Engineer: The target is dTDP-4-dehydrorhamnose 3,5-epimerase (RfbC): MELGFSTYNLETHQTKDTSDSRVNGELTVVWRDWDEIINVPKMVYVNSVNPKQVKGPHLHQNRTTYFYCIDGKIVIIIQDKKGDFHEIESESGKPILVSVSNGVGAAIINPGNNVAKVLVLADIAWKPNDNEMKNIKFEDYDWNKWK

The starting antibody Fv, numbered sequentially along each chain, is: VH: EVQLVQSGAEVKKPGASVKVSCKASGYTFTYYTIYWVRQAPGQGLEWIGEISPSSGNTNFNEKFKSRATLTVDTSTSTAYLELSSLRSEDTAVYYCARSSSFDYWGQGTLVTVSS VL: DIQMTQSPSSLSASVGDRVTITCKASQNILYYVAWFQQKPGKAPKGLIRSADILQSGVPSRFSGSGSGTDFTLTISSLQPEDFATYYCQQYLDDPTTFGQGTKVEIK

This is the structural model for those sequences.
Amino acid sequence: MELGFSTYNLETHQTKDTSDSRVNGELTVVWRDWDEIINVPKMVYVNSVNPKQVKGPHLHQNRTTYFYCIDGKIVIIIQDKKGDFHEIESESGKPILVSVSNGVGAAIINPGNNVAKVLVLADIAWKPNDNEMKNIKFEDYDWNKWK
Amino acid sequence: EVQLVQSGAEVKKPGASVKVSCKASGYTFTYYTIYWVRQAPGQGLEWIGEISPSSGNTNFNEKFKSRATLTVDTSTSTAYLELSSLRSEDTAVYYCARSSSFDYWGQGTLVTVSS
Amino acid sequence: DIQMTQSPSSLSASVGDRVTITCKASQNILYYVAWFQQKPGKAPKGLIRSADILQSGVPSRFSGSGSGTDFTLTISSLQPEDFATYYCQQYLDDPTTFGQGTKVEIK
Repeated sequence: MELGFSTYNLETHQTKDTSDSRVNGELTVVWRDWDEIINVPKMVYVNSVNPKQVKGPHLHQNRTTYFYCIDGKIVIIIQDKKGDFHEIESESGKPILVSVSNGVGAAIINPGNNVAKVLVLADIAWKPNDNEMKNIKFEDYDWNKWK
Repeated sequence: EVQLVQSGAEVKKPGASVKVSCKASGYTFTYYTIYWVRQAPGQGLEWIGEISPSSGNTNFNEKFKSRATLTVDTSTSTAYLELSSLRSEDTAVYYCARSSSFDYWGQGTLVTVSS
Repeated sequence: DIQMTQSPSSLSASVGDRVTITCKASQNILYYVAWFQQKPGKAPKGLIRSADILQSGVPSRFSGSGSGTDFTLTISSLQPEDFATYYCQQYLDDPTTFGQGTKVEIK
């Protein structure tokens, strides 16, 4: 029954100049140490995806990962335990955080024409050659859908 | 319905090669990896290797890497296993199967290696 | 390589019995376990995938359970056609590996 992923709308605020109250930007809150909806991050990084390229499909044996597209557009493709595919579109103007539980296969594709940048939080830090990430196959999936 | 139909039994001398075919039907051939396993008489199942029909990419059990060749013909939806330098311990039933969880199997091809 | 160790290697049972077969992985394989039935002279037939998901057309008396390293195949009420050899498989990691088999015989 559990799908192994969740989406959260991120808290966003307009910011204003202290002298004249002009809007000078926007603040998007990704994580605070009292936010109980995500696990405490142990690693934070930015991942880039070139146009039309796919990263994965992979799963992590122990690590939960959280994805926020900060520039461009991505689609996160998740295969649940039954083998059904879920496609989550994420883009820089729509601040959502997508969690992927350990043991759940996921891939990221950039369907756009520009490099996409994805902020990633992980509750277990990556170490080189730790063999925690496994390459998997998404069988019965039409990748050409995003070309 | 999904079917994997293999070529018939073979009898070979030591040192020869054998090529087993596996014709797939009832599904989109290029969407699923084809796996090859064998079962020696009275023994369990042993993985030989796999091939992705869409890319031609292969992966092999190290035991067979030097002697096994996997190919596909997407126009006929057929996968092939070729095993060279045959020895008597290669006597087995050879199976093709679809998907990493082996959801559909071919009927098997008996290869007998004897002098 | 991940070893899959089945137990028992054989068992005798009567029609109507509840049969359990276990499979232990040498390392964590999450739920990436399949179970197969093989009758003499026949190809294996898939029973279970993803540790506990029944393959299409498989009778509901078959069930799977477990995660991590310990997995179980259960036949709730053994039928005459269930006398066969059963194999587990891990398919998380290359090379995919099989248990040595469990032969279920008539008592």

Analyst: Every structure and outcome here is a computed prediction, not a laboratory measurement.

Engineer: In the heavy chain, Tyr31 rests against target Asp140 and shares a backbone hydrogen bond with it, while Ser100 grazes target Glu139. Is changing tyrosine 31 to glycine and serine 100 to threonine predicted to be harmful or helpful?

Analyst: Helpful, so this variant becomes the parent sequence. Gly31 keeps the backbone bond, which needs no side chain, and Thr100 gains a backbone hydrogen bond to Glu139. Either edit could be responsible.

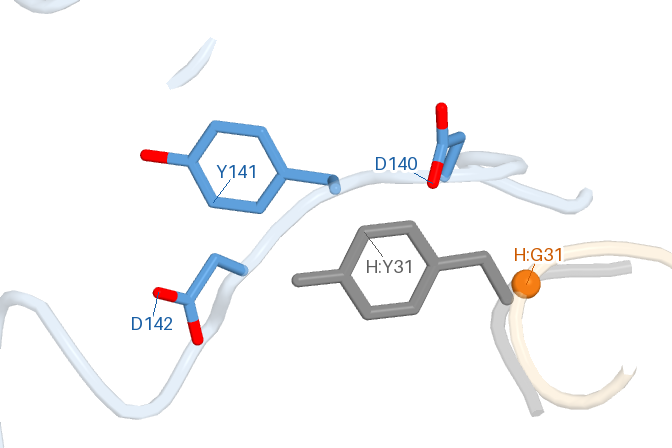
Heavy tyrosine 31 to glycine near target Asp140, Tyr141 and Asp142, with the old side chain gray, the new residue orange and the target blue. These views use one predicted model apiece and draw its polar contacts as dashes; some don't hold up in repeat predictions, and the text doesn't count them.

Engineer: Heavy Ser99 hydrogen-bonds to target Glu139, and light Ser50 to the backbone of target Lys81. Tell me plainly whether heavy serine 99 to aspartate with light serine 50 to aspartate helps or harms predicted binding.

Analyst: It harms it greatly, leaving no reliable bound arrangement. Asp99 may repel Glu139, and Asp50 probably cannot donate the serine's hydrogen bond.

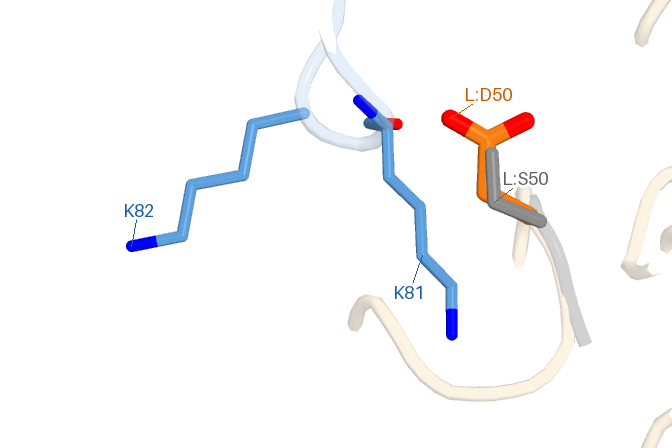
Light serine 50 to aspartate, overlaid on the parent's pose, beside target Lys81 and Lys82.

Engineer: Heavy Gly31 bonds to target Asp140, and light Ile53 lies against target Lys81 and Lys82. Will the modelled grip loosen after heavy glycine 31 to lysine and light isoleucine 53 to valine?

Analyst: Yes, it is predicted to loosen. Lys31 keeps the bond and leans on Asp140, which heavy Tyr32 now hydrogen-bonds, but Val53 only brushes Lys81, and light Asn28 loses its bond to target Gln61. The shorter valine may cover the lysines too poorly.

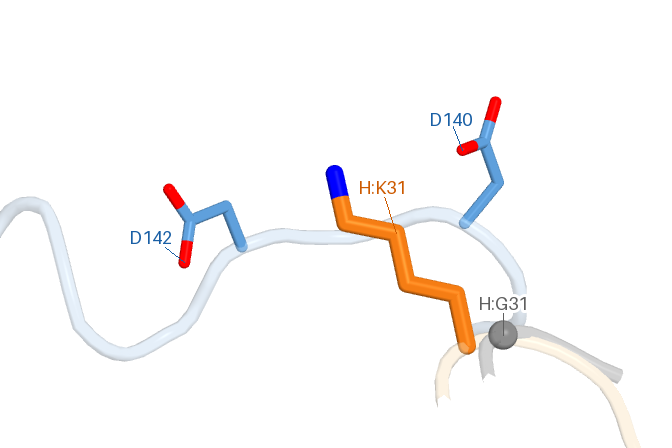
Heavy glycine 31 to lysine near target Asp140 and Asp142.

Engineer: Heavy Tyr32 lies across target Glu139 and Asp140, and heavy Glu50 salt-bridges target Lys137. Can you tell me whether tyrosine 32 to aspartate with glutamate 50 to valine improves or worsens predicted binding?

Analyst: It worsens it sharply, and no dependable complex emerges. Likely costs are an acid placed among acids and the loss of a charge pair.

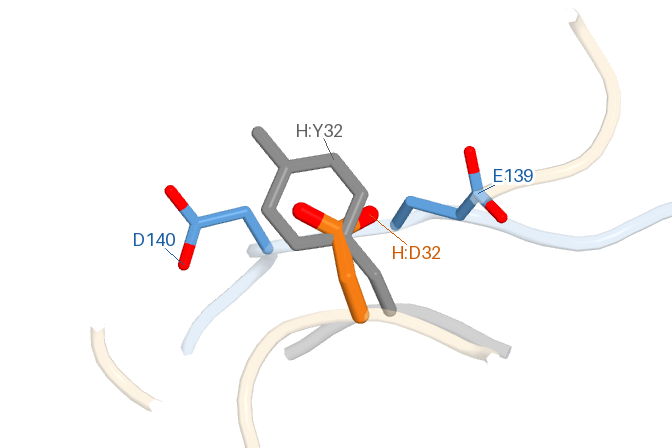
Heavy tyrosine 32 to aspartate, overlaid on the parent's pose, beside target Glu139 and Asp140.

Engineer: In the light chain, Asn28 has a backbone hydrogen bond to target Gln61, while Tyr32 touches target Leu59 and bonds to the target's Gly103 backbone. Are asparagine 28 to threonine and tyrosine 32 to serine harmful or helpful in the model?

Analyst: Very harmful, with no trustworthy placement. Serine keeps a hydroxyl but probably lacks the reach for either of tyrosine's jobs.

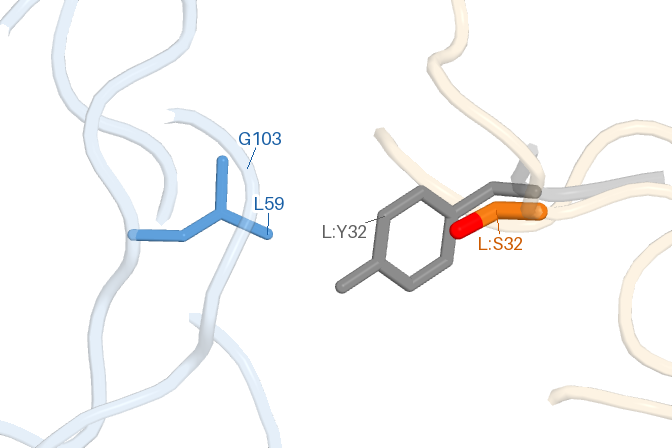
Light tyrosine 32 to serine, overlaid on the parent's pose, beside target Leu59 and Gly103.

Engineer: Light Tyr31 sits against target Lys81, and light Leu92 against target Leu59 and Lys134. Do tyrosine 31 to glutamate and leucine 92 to valine help or harm predicted binding?

Analyst: They harm it badly, and the docking becomes uncertain. Glutamate could pair with lysine, but both edits remove nonpolar surface, which may matter more here.

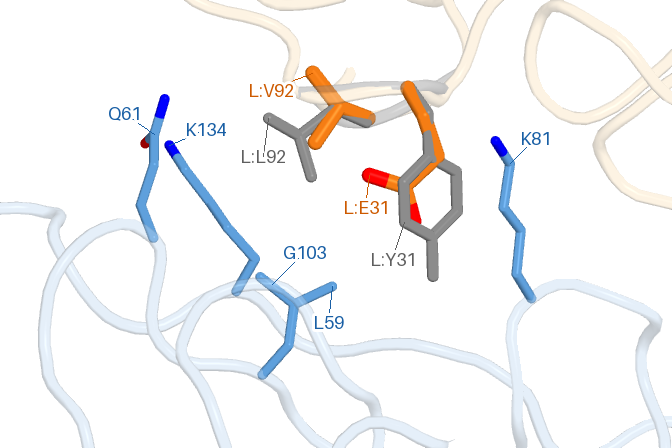
Light tyrosine 31 to glutamate and leucine 92 to valine, overlaid on the parent's pose, near target Leu59, Lys81 and Lys134.

Engineer: Take heavy glycine 31 to lysine, at target Asp140, with light tyrosine 31 to valine, at target Lys81. Is the target predicted to be held less tightly?

Analyst: Yes, far less, with no convincing pose. The same lysine cost less alongside light Val53, which suggests that losing the ring against Lys81 is the larger problem.

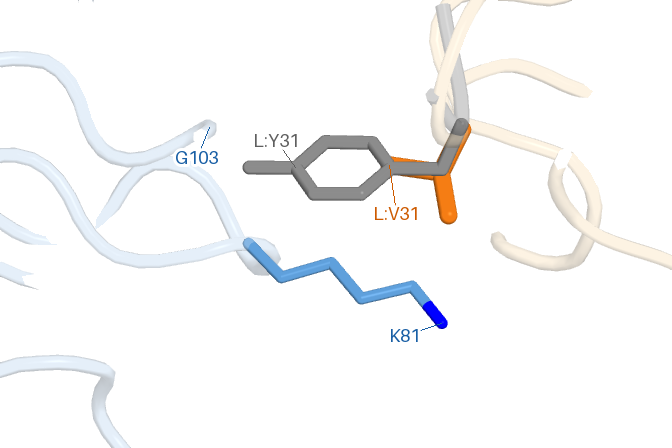
Light tyrosine 31 to valine near target Lys81 and Gly103.

Engineer: At the light positions touching target Lys81, Leu59 and Lys134, do tyrosine 31 to tryptophan and leucine 92 to methionine improve or worsen predicted binding?

Analyst: Neither; it looks neutral, and the parent sequence stays. Trp31 covers target Lys81, Gly103 and Val104, while Met92 moves to target Gln61, displacing light Leu30's contact there. A large ring seems acceptable at 31, though gains and losses may cancel.

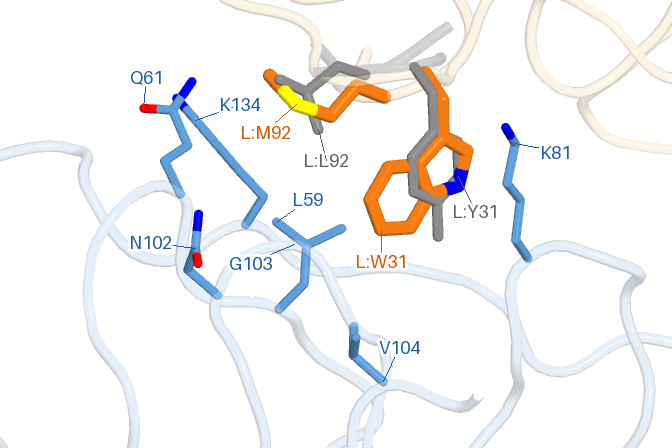
Light tyrosine 31 to tryptophan and leucine 92 to methionine near target Leu59, Gln61, Lys81, Gly103 and Val104.

Engineer: Heavy Ser99 bonds to target Glu139, and light Leu30 touches target Gln61. Are heavy serine 99 to glycine and light leucine 30 to phenylalanine predicted to be harmful or helpful?

Analyst: Helpful, and both enter the parent sequence. Phe30 spreads over target Gln61, Asn102 and Gly103, and heavy Thr100 now meets target Lys137. That added packing may outweigh the hydrogen bonds lost at heavy 99 and light Asn28.

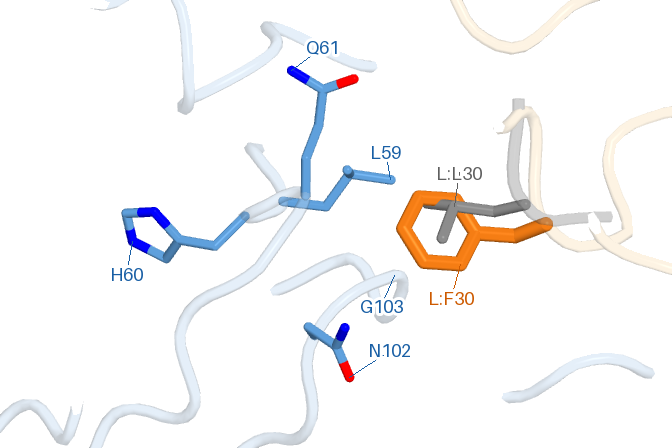
Light leucine 30 to phenylalanine near target Gln61, Asn102 and Gly103.

Engineer: Light Phe30 covers that patch, and heavy Tyr32 covers target Glu139 and Asp140. Do heavy tyrosine 32 to leucine and light phenylalanine 30 to leucine help or harm predicted binding?

Analyst: They harm it greatly. Leu32 keeps only Glu139, and Leu30 touches target Leu59 and Gly103 but misses Gln61 and Asn102. Flat rings apparently suit both surfaces better.

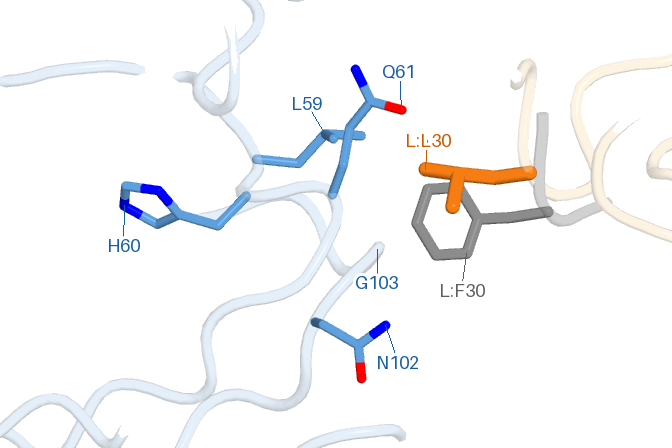
Light phenylalanine 30 to leucine near target Leu59, Gln61 and Gly103.

Engineer: Heavy Tyr35 skims target Lys137, and light Tyr31 rests on target Lys81. Will modelled binding weaken after heavy tyrosine 35 to phenylalanine and light tyrosine 31 to alanine?

Analyst: Yes, the predicted drop is large. Phe35 makes no lasting contact, Ala31 hardly reaches Lys81, and light Tyr32 loses its bond to target Gly103. This again suggests light 31 needs a ring, though heavy 35's missing hydroxyl could contribute.

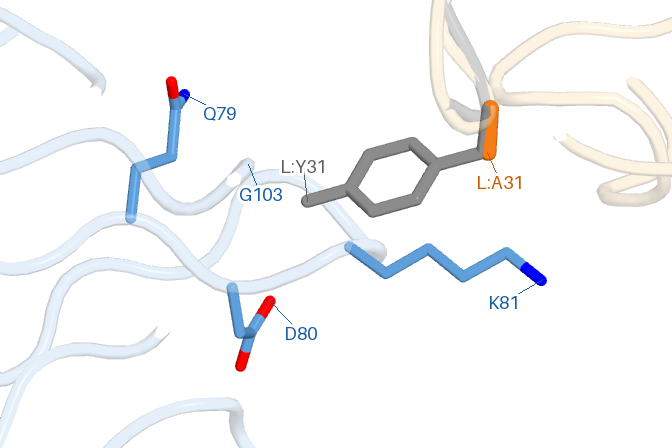
Light tyrosine 31 to alanine near target Lys81 and Gly103.

Engineer: Heavy Glu50 pairs with target Lys137, and light Ile53 contacts target Lys81 and Lys82. Do heavy glutamate 50 to asparagine and light isoleucine 53 to asparagine improve or worsen the prediction?

Analyst: They worsen it sharply. Asn50 merely grazes Lys137. Asn53 bonds to Lys81's backbone, but light Arg49 loses its bond to Lys82. One new hydrogen bond seems poor compensation for a salt bridge and nonpolar packing.

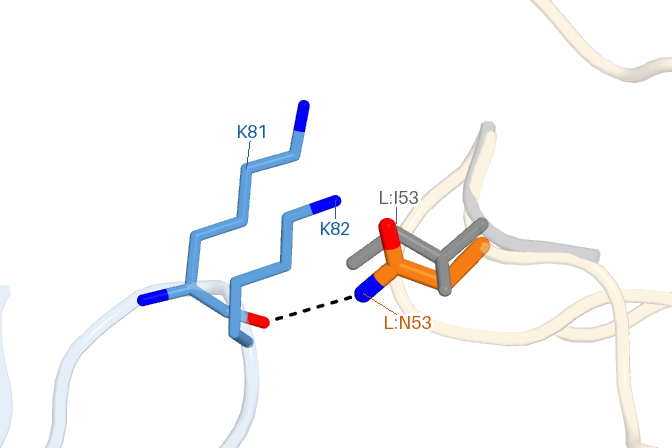
Light isoleucine 53 to asparagine beside target Lys81 and Lys82.

Engineer: Return to the rings over target Glu139 and Gln61. Is heavy tyrosine 32 to histidine with light phenylalanine 30 to leucine harmful or helpful in the model?

Analyst: Harmful, though less so than with heavy Leu32, the only difference between these variants. His32 bonds to Glu139 and touches target Asp140, suggesting a polar ring suits this spot better than leucine. Leu30 meets target Leu59 and Gln61, and light Leu92 regains target Lys134.

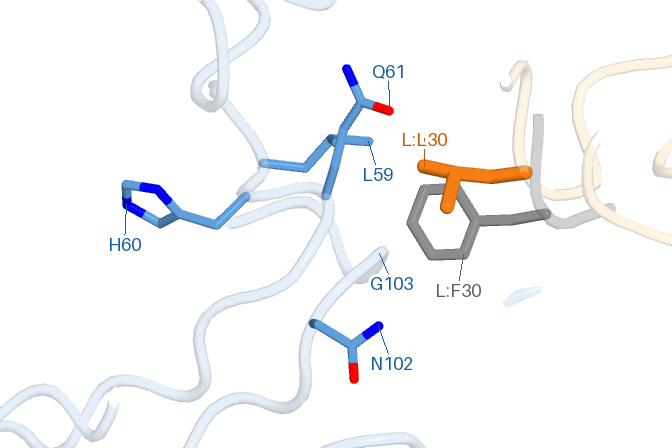
Light phenylalanine 30 to leucine near target Leu59, His60 and Gln61.

Engineer: In the light chain, Phe30 covers target Gln61, Asn102 and Gly103, and Asp94 salt-bridges target Lys137. Do phenylalanine 30 to glutamate and aspartate 94 to histidine help or harm predicted binding?

Analyst: They harm it severely, leaving no credible complex. Putting charge on an uncharged patch and removing a partner of Lys137 could each explain that.

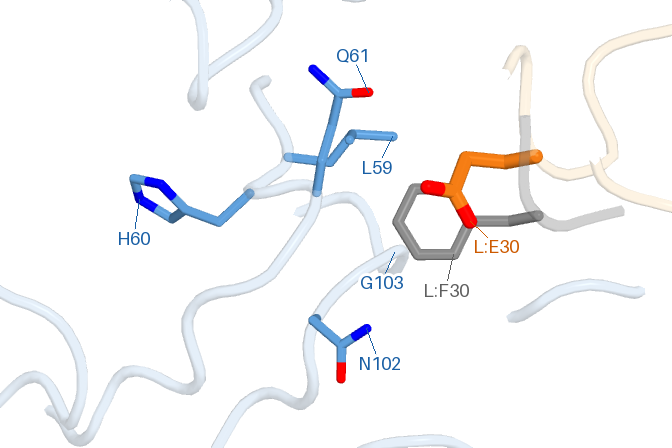
Light phenylalanine 30 to glutamate near target Gln61, Asn102 and Gly103.

Engineer: Light Asn28 now just brushes target Gln61, next to light Phe30's patch. Is the target predicted to be bound less tightly after asparagine 28 to leucine and phenylalanine 30 to methionine?

Analyst: Yes, much less, and the binder shifts position. Leu28 skims target Gln61 and Asn62, while Met30 keeps Gln61 and target Gly103 but loses Asn102. Flexible methionine may be a poor substitute for a ring, though the contacts don't fully explain the drop.

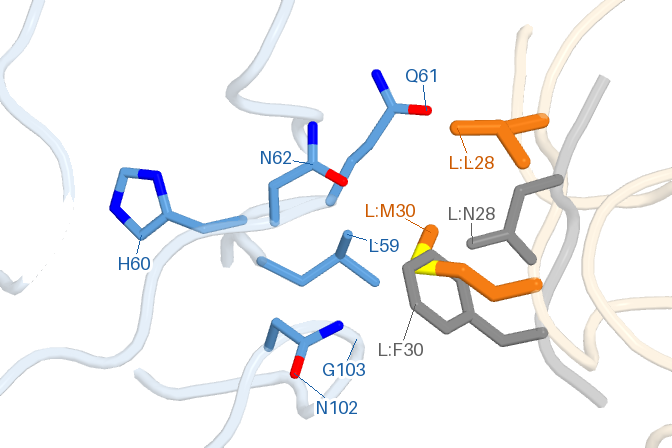
Light asparagine 28 to leucine and phenylalanine 30 to methionine near target Gln61, Asn62, Asn102 and Gly103.

Engineer: Which design is best overall?

Analyst: The one carrying heavy Gly31, Gly99 and Thr100 with light Phe30. It is predicted to be far better than the start, with moderate confidence in its interface: VH: EVQLVQSGAEVKKPGASVKVSCKASGYTFTGYTIYWVRQAPGQGLEWIGEISPSSGNTNFNEKFKSRATLTVDTSTSTAYLELSSLRSEDTAVYYCARGTSFDYWGQGTLVTVSS VL: DIQMTQSPSSLSASVGDRVTITCKASQNIFYYVAWFQQKPGKAPKGLIRSADILQSGVPSRFSGSGSGTDFTLTISSLQPEDFATYYCQQYLDDPTTFGQGTKVEIK

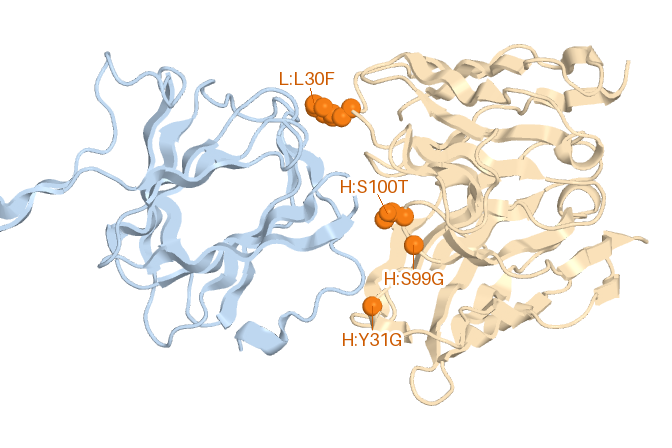
The final complex, with the target pale blue, the binder pale orange and the changed side chains as orange spheres.

Engineer: What does this target want from a binder?

Analyst: The predictions favor aromatic rings: phenylalanine at light 30 over target Gln61, Asn102 and Gly103, tyrosine or tryptophan at light 31 against target Lys81, tyrosine at light 32 on target Leu59, and tyrosine at heavy 32 across target Glu139 and Asp140.

They also favor acids facing the target's lysines, with heavy Glu50 and light Asp94 at Lys137, light Asp52 at Lys81 and light Asp93 at Lys134. Light Ile53 adds nonpolar cover to Lys81 and Lys82, while light Arg49 and Ser50 bond to their backbone. Glycine at heavy 31 and 99, with threonine at heavy 100, suits the target's acidic loop.

Avoid replacing the rings with small or charged side chains, breaking the Lys137 salt bridges, or adding acids beside Glu139 and Asp140. Because the edits came in pairs, each single-position preference remains an inference.